# Antibody Fv substitutions against a Thermaerobacter MoaD/ThiS family protein

Target, a MoaD/ThiS family protein from Thermaerobacter: MQFRVRLGPDLARAAGVPVAVVEAPIETTVEQILLRLGEDYPALREALSTALLVAGGRVLGRREVVPAGVDLALLQPMAGGQGGG

Starting Fv, numbered sequentially along each chain: VH: DVQLQESGPSLVKPSQTLSLTCSVTGDSLRANVWSWIRKFPGNRLEYMGFVTIRGGTDYNPSLKSRISITRDTSKNQYYLDLNSVTTEDTATYYCANTTDGYWGQGTLVTVSA VL: DIVLTQSPATLSVTPGNSVSLSCRASQSVDEYLHWYQQKSHESPRLLIKYTDELESGIPSRFSGSGSGTDFTLSINSVETEDFGMYFCQQSESLPLTFGGGTKLEIK

Backbone model:
Amino acid sequence: MQFRVRLGPDLARAAGVPVAVVEAPIETTVEQILLRLGEDYPALREALSTALLVAGGRVLGRREVVPAGVDLALLQPMAGGQGGG
Amino acid sequence: DVQLQESGPSLVKPSQTLSLTCSVTGDSLRANVWSWIRKFPGNRLEYMGFVTIRGGTDYNPSLKSRISITRDTSKNQYYLDLNSVTTEDTATYYCANTTDGYWGQGTLVTVSA
Amino acid sequence: DIVLTQSPATLSVTPGNSVSLSCRASQSVDEYLHWYQQKSHESPRLLIKYTDELESGIPSRFSGSGSGTDFTLSINSVETEDFGMYFCQQSESLPLTFGGGTKLEIK
């Protein structure tokens, strides 16, 4: 299954695309999606440790299964943005 | 440094499938996506799509279901298939990573009877 | 699709003079506007990314400016090796799109 994730401004700049795509099974957790994003988008790896996956305006927990068929966004927390792009 | 090289036929007949290979060599640690871009006669550039290492794709809607971009990570190769070509698909085809500015040399593909 | 309109289509200049090339977007692309040079029989060469970030190895006579919908590539004291095609490209939304190009030729 292909997940399409709109990237927040700093992440889009680091990735070089406004939307990241990642292949993963149905019933994949947030943690697993973030791992696959770091494998497919190496420039995001540093930022992914603090990144938040949002679905329908709600921040998903790391062990939560990512819902299918909803808009996804990946954002960086506002405070303490140090290092990595 | 990363180097990209396109290979494939230079002449394709209308209604056939245009198939190209991009071979990637060198250090690609910064590369996120691998794209196909074409340049028509008259200098118009068109983004065709990209593929990720794990097989995620994005395609230009202008190409609809005619395009397929795939990869073979064991060979460090990416592929373009463009189905049902017409003379309007005559162009120079580039494989590229536009984020980091890596482009192949380009290969001219002519679609002609 | 975001349309990028470049002007002028052709710009003739005497080496040593300065020029500005325009790229206008049909909607805001924020800072996600990039500039390429392409000489005859060569691949595109990235000059500037994100409006004003000069790529490594690109001469400092090249600079970029603008925001939103209006962007400019400036070449201070054009040299003979600068002639060729110049394209802008946006990465704010998919599909990625390119401008129609400006041909810079020696007067």

All structures and binding changes here were predicted by computation, and none was measured.

## Heavy-chain G56→V / light-chain L96→F

According to the prediction, this design bound better than the starting Fv. In CDR-H2, glycine had only grazed target V21, whereas valine lay against V21 and E23. In CDR-L3, phenylalanine turned a marginal touch on target P18 into packing with V17 and P18. Light-chain L94 lost target V19, but the added hydrophobic bulk probably outweighed that. This became the working design.

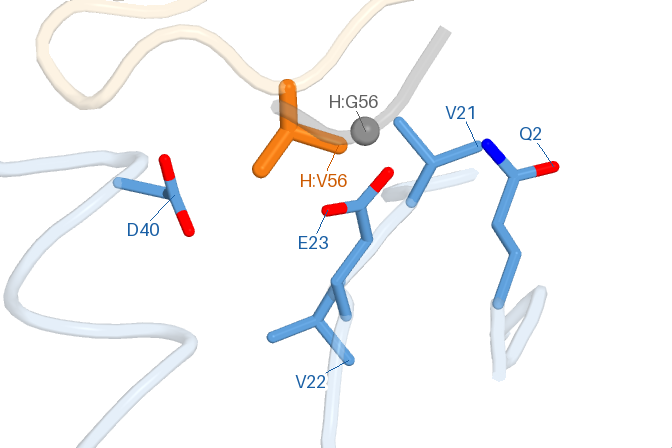
Heavy-chain G56→V near target V21 and E23, with the old side chain gray, the new one orange and target residues blue. Throughout, dashed lines are the polar contacts of just the one model drawn; the text goes by what most predictions agree on, which may be fewer bonds.

## Heavy-chain R54→Y / light-chain Y50→L

What this pair did, basically, was reduce predicted binding sharply. Heavy-chain R54 in CDR-H2 had rested against target E39 and D40, forming a salt bridge with E39, and light-chain Y50 in CDR-L2 had lain against target R13. The variant could not be placed reliably, so its contacts were unknown, though tyrosine could not have supplied arginine's charge.

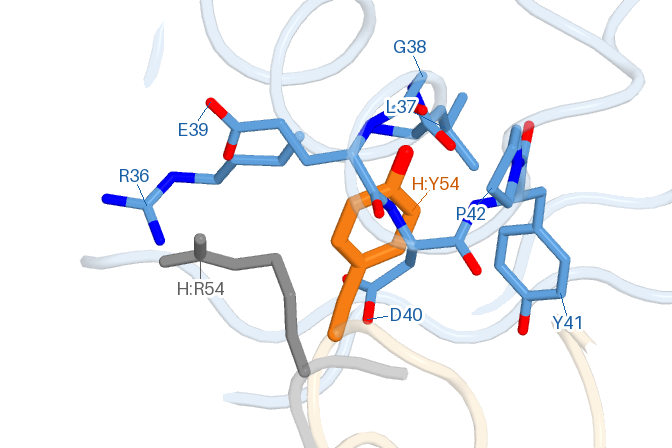
Heavy-chain R54→Y, laid onto the earlier design's pose, near target E39 and D40.

## Heavy-chain R54→Y / D58→I

The modelled complex with this variant bound far less tightly than the working design, again without a trustworthy pose. Both CDR-H2 substitutions removed a salt-bridging residue: R54 had paired with target E39, and D58 with target R4. Losing that charge complementarity was a plausible cause, but R54→Y was never tested alone.

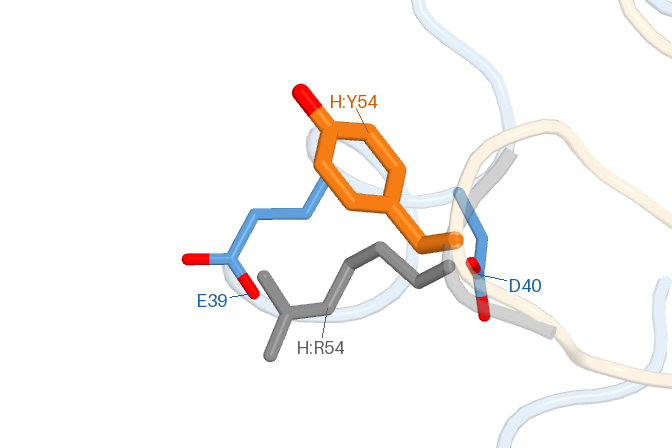
Heavy-chain R54→Y beside target E39 and D40.

## Heavy-chain N32→I / light-chain Y50→Q

On the matter of this pair, predicted binding suffered badly. Heavy-chain N32 in CDR-H1 had hydrogen-bonded to the backbone of target A14, A15 and A43, which an isoleucine side chain cannot do. Glutamine also removed the light-chain ring that lay against target R13. With no dependable pose, I could not apportion the loss.

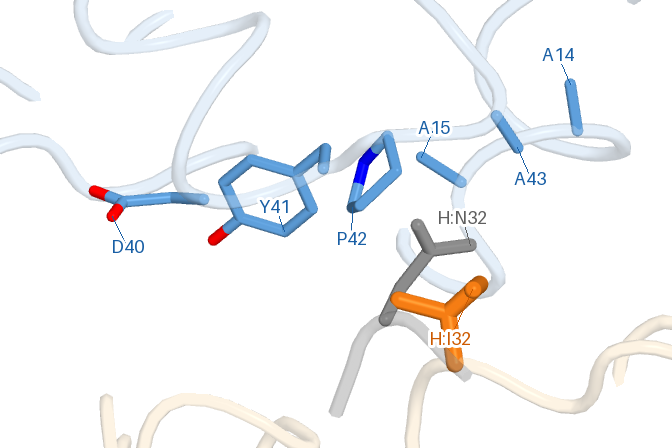
Heavy-chain N32→I near target A14, A15 and A43.

## Heavy-chain V56→F / T57→K

Now, when it came to these CDR-H2 neighbours, computed binding got much worse. V56 had fitted against target V21 and E23, while the backbone of T57 hydrogen-bonded to target Q2. Two larger side chains may have crowded the target's strands, although the new pose was too uncertain to show it.

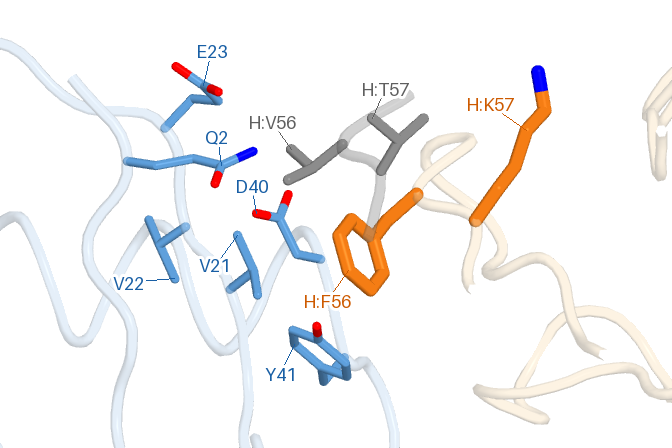
Heavy-chain V56→F / T57→K near target Q2, V21 and E23.

## Light-chain Y32→F / E92→N

For this pair, predicted binding improved. In CDR-L1, tyrosine had only brushed target P9 and A12, but phenylalanine settled against P9, A12 and R13, suggesting that this helical face suited a ring without a hydroxyl. N92 in CDR-L3 gave up the salt bridge to target R6 but kept the backbone hydrogen bond, and light-chain Y50 gained a hydrogen bond to the target R13 backbone. Both substitutions joined the working design.

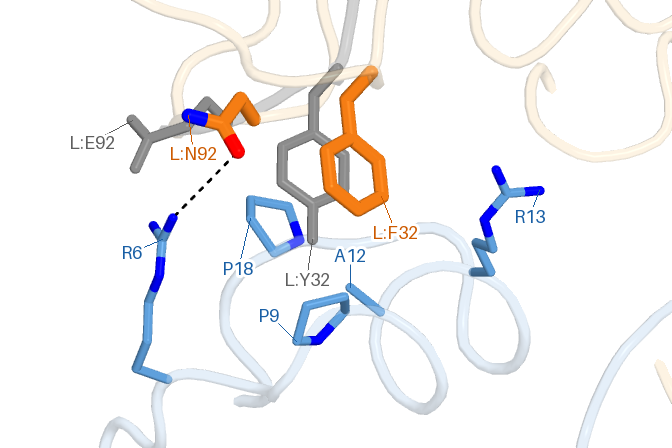
Light-chain Y32→F / E92→N near target R6, P9, A12 and R13.

## Heavy-chain A31→S / T98→E / T99→K

According to the prediction, this design bound far worse than the working design. In CDR-H3, K99 extended threonine's contact with target G16 to A14 and A15, while position 98 made no lasting contact before or after. S31 in CDR-H1 lost alanine's faint touch on target P42, and heavy-chain R54 lost its backbone hydrogen bond to target D40. These small shifts hardly explained so large a drop.

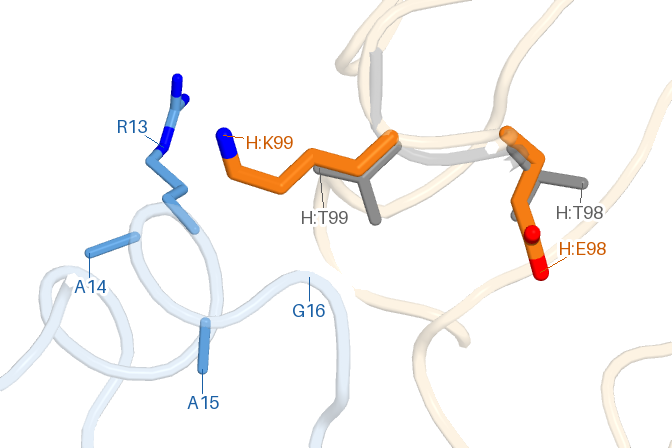
Heavy-chain T98→E / T99→K near target A14, A15 and G16.

## Heavy-chain V33→P / light-chain E31→D

This combination greatly reduced predicted binding. In CDR-H1, proline kept valine's contact with target Y41 but lost V17. Heavy-chain N32 also lost its hold on target Y41 and A43, and heavy-chain F50 lost target V21. The shorter D31 in CDR-L1 still formed the salt bridge with target R13, so the visible damage lay on the heavy-chain side.

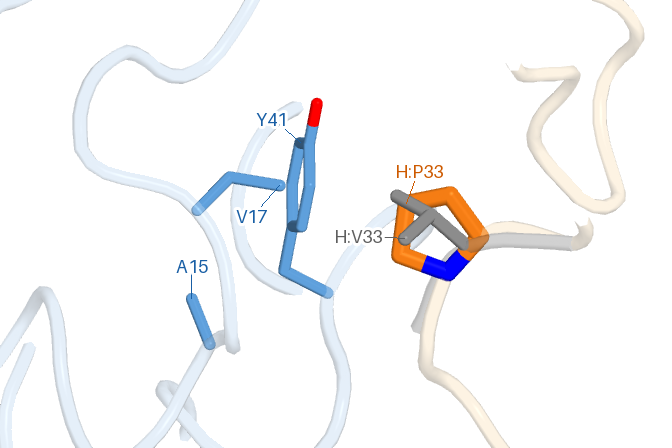
Heavy-chain V33→P near target V17 and Y41.

## Heavy-chain V33→P / T57→A

The complex with this variant was modelled as binding less tightly than the working design. A57 preserved the hydrogen bond to target Q2, which needed only its backbone, and heavy-chain D58 gained contact with target V21. P33 again lost target V17, and neighbouring N32 again lost its bond to target A43, hinting that proline disturbed this version of CDR-H1.

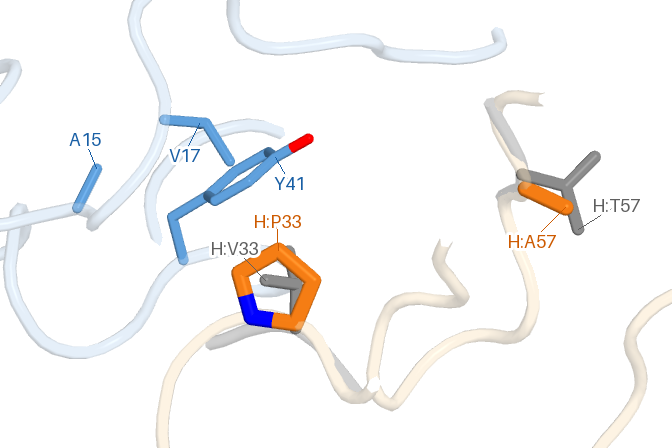
Heavy-chain V33→P / T57→A, with target A15, V17 and Y41 drawn.

## Heavy-chain N32→D / T52→V

With these substitutions, predicted binding suffered. D32 kept the hydrogen bond to the target A43 backbone but lost those to A14 and A15. V52 in CDR-H2 still lay against target D40 and Y41, but lacked the hydroxyl for threonine's hydrogen bond to D40. Heavy-chain R54 and light-chain Y50 lost hydrogen bonds too, so similar shapes apparently could not replace the polar groups.

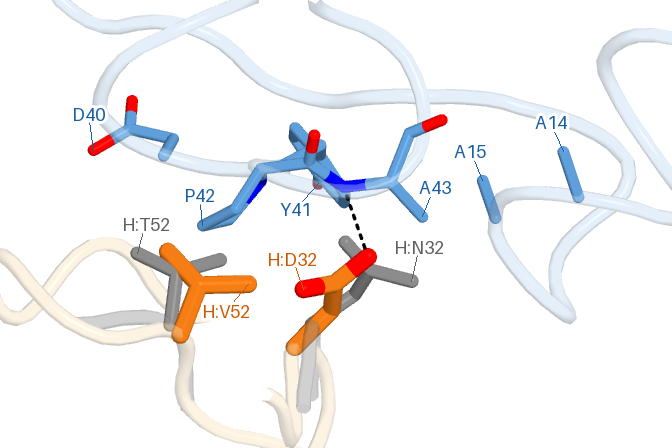
Heavy-chain N32→D / T52→V near target A14, A15, D40 and A43.

## Heavy-chain A31→S / T99→K

When it came to this pair without T98→E, computed binding got better, and it became the working design. The contacts did not show why: S31 skimmed target P42 as alanine had, K99 met target G16 as threonine had, and heavy-chain F50 lost target V21. The comparison did implicate T98→E in the earlier drop, perhaps through an indirect effect on CDR-H3.

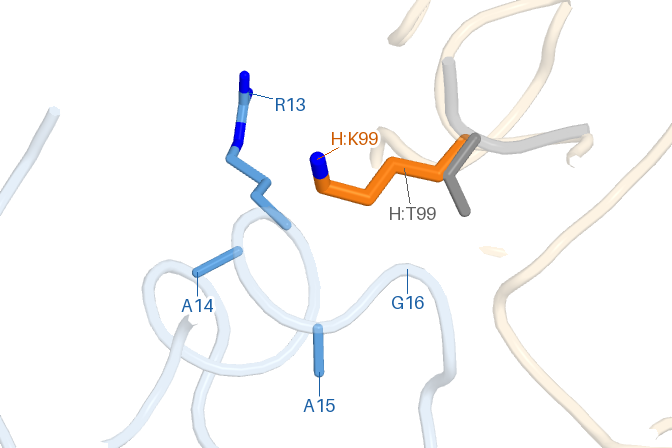
Heavy-chain T99→K near target A15 and G16.

## Light-chain Y50→F / E53→D

For these CDR-L2 substitutions, predicted binding worsened considerably. F50 still lay against target R13, but D53 lost glutamate's salt bridge to it and found no other stable partner. Aspartate was probably too short to reach, although the missing tyrosine hydroxyl may also have mattered.

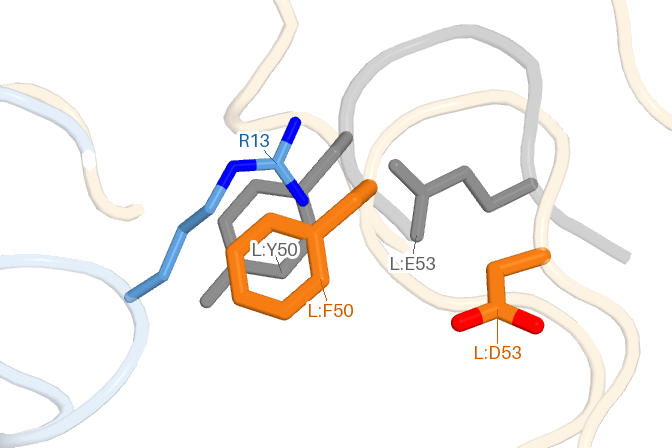
Light-chain Y50→F / E53→D beside target R13.

## Heavy-chain I53→L / D58→S

According to the prediction, this design bound much worse than the working design. I53 in CDR-H2 had pressed against target D40, while leucine only skimmed E39, D40 and P42. Serine gave up D58's salt bridge with target R4 and most of its contact with V21. Both changes seemed to loosen the loop's grip.

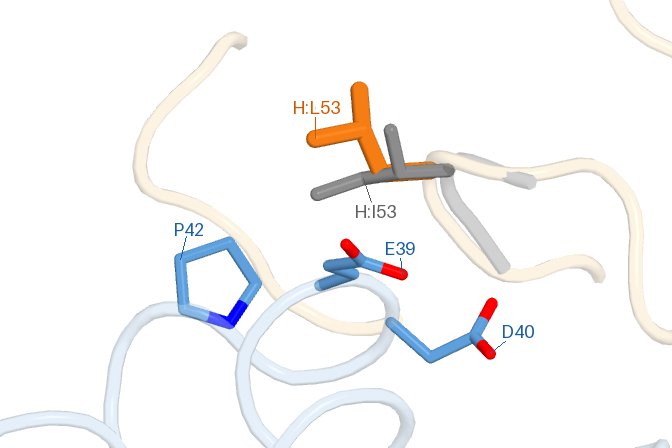
Heavy-chain I53→L near target E39, D40 and P42.

## Heavy-chain R30→T / light-chain F32→L

What this pair did was cut predicted binding steeply. Neither new residue held a consistent contact. R30 in CDR-H1 had merely grazed target P42, but light-chain F32 had covered target P9, A12 and R13, making the lost ring the likelier cause.

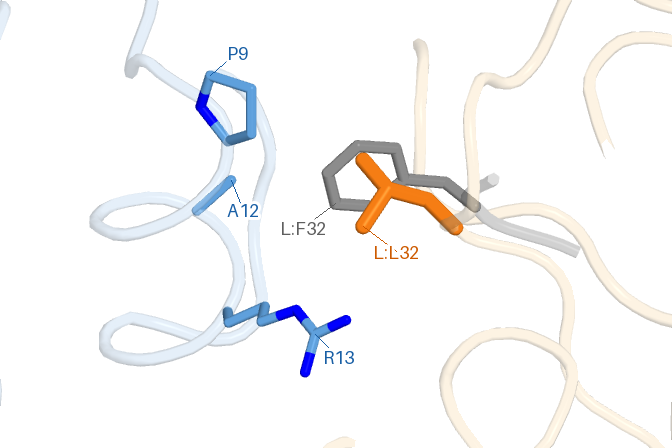
Light-chain F32→L near target P9, A12 and R13.

## Heavy-chain N32→R / V33→P / I53→A

The modelled complex with this variant bound more tightly than the working design, and all three substitutions were kept. Isoleucine had contacted target D40, but the smaller A53 nestled against D40 and P42 and formed a backbone-to-backbone hydrogen bond with D40, perhaps by letting the loop approach more closely. Heavy-chain F50 gained target V21 and Y41, while light-chain N92 lost its bond to target R6.

By then, heavy-chain N32 had no persistent contact and V33 touched only target Y41. R32 brushed target P42 and P33 retained Y41, so proline may have had less to disrupt than before.

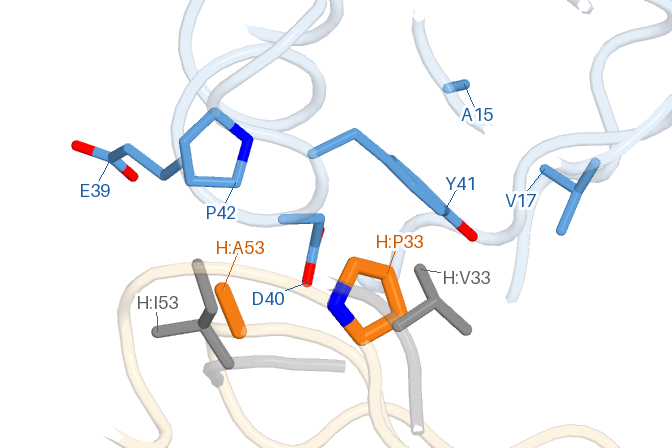
Heavy-chain V33→P / I53→A near target D40, Y41 and P42.

## Heavy-chain D58→R / light-chain S91→Q

On this pair, predicted binding suffered heavily. R58 still touched target V21, but put a positive charge beside target R4 in place of a salt bridge, which was probably repulsive. Heavy-chain F50 and A53 lost contacts as well. Q91 in CDR-L3, where serine had just grazed target P18, hydrogen-bonded to the target G16 backbone, evidently without making up the loss.

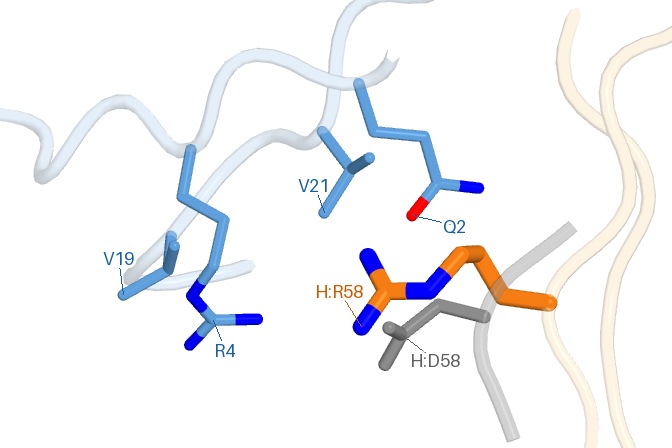
Heavy-chain D58→R near target R4 and V21.

## Heavy-chain F50→L / light-chain S93→E

When it came to this pair, computed binding got better, and both substitutions were kept. The contacts offered no explanation. F50 in CDR-H2 had lain against target V17, V21 and Y41, whereas leucine only brushed V17. E93 in CDR-L3 skimmed target P18 just as serine had.

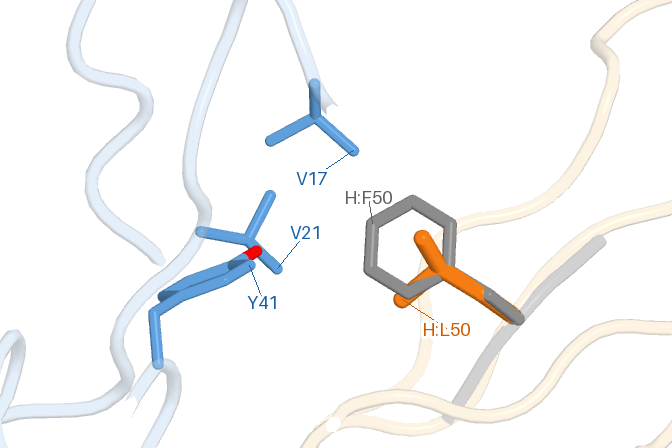
Heavy-chain F50→L near target V17, V21 and Y41.

## The resulting Fv

That design was the best overall, with a confidently modelled interface and far better predicted binding than the start. It carried heavy-chain A31→S / N32→R / V33→P / F50→L / I53→A / G56→V / T99→K and light-chain Y32→F / E92→N / S93→E / L96→F.

Final sequence: VH: DVQLQESGPSLVKPSQTLSLTCSVTGDSLRSRPWSWIRKFPGNRLEYMGLVTARGVTDYNPSLKSRISITRDTSKNQYYLDLNSVTTEDTATYYCANTKDGYWGQGTLVTVSA VL: DIVLTQSPATLSVTPGNSVSLSCRASQSVDEFLHWYQQKSHESPRLLIKYTDELESGIPSRFSGSGSGTDFTLSINSVETEDFGMYFCQQSNELPFTFGGGTKLEIK

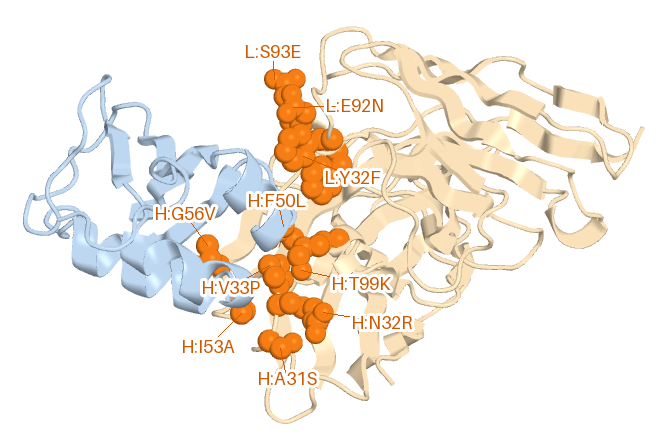
The whole final complex, with the target pale blue, the binder pale orange and side chains that differ from the start as orange spheres.

## What this target wants from a binder

The predictions favored a CDR-H2 matched to the target's charges: heavy-chain R54 against target E39, despite nearby R36, and heavy-chain D58 against target R4. They also favored a hydroxyl at heavy-chain 52 and a small residue at 53 beside target D40, with valine at 56 against target V21 and E23. Heavy-chain P33 met target Y41, and K99 covered target A14 to G16.

On the light chain, they favored surrounding target R13 with glutamates at 31 and 53 and tyrosine at 50. Phenylalanine suited light-chain 32, against target P9 and A12, and 96, against target V17 and P18.

Designs were predicted to fare worse when they removed or reversed the CDR-H2 charges, shortened those light-chain glutamates, replaced the ring at light-chain 32 or 50 with a non-aromatic residue, enlarged heavy-chain 56 and 57 together, or put glutamate at heavy-chain 98. Only the last was isolated by a direct comparison, and heavy-chain V33→P showed that one substitution could appear in both weaker and stronger predicted binders.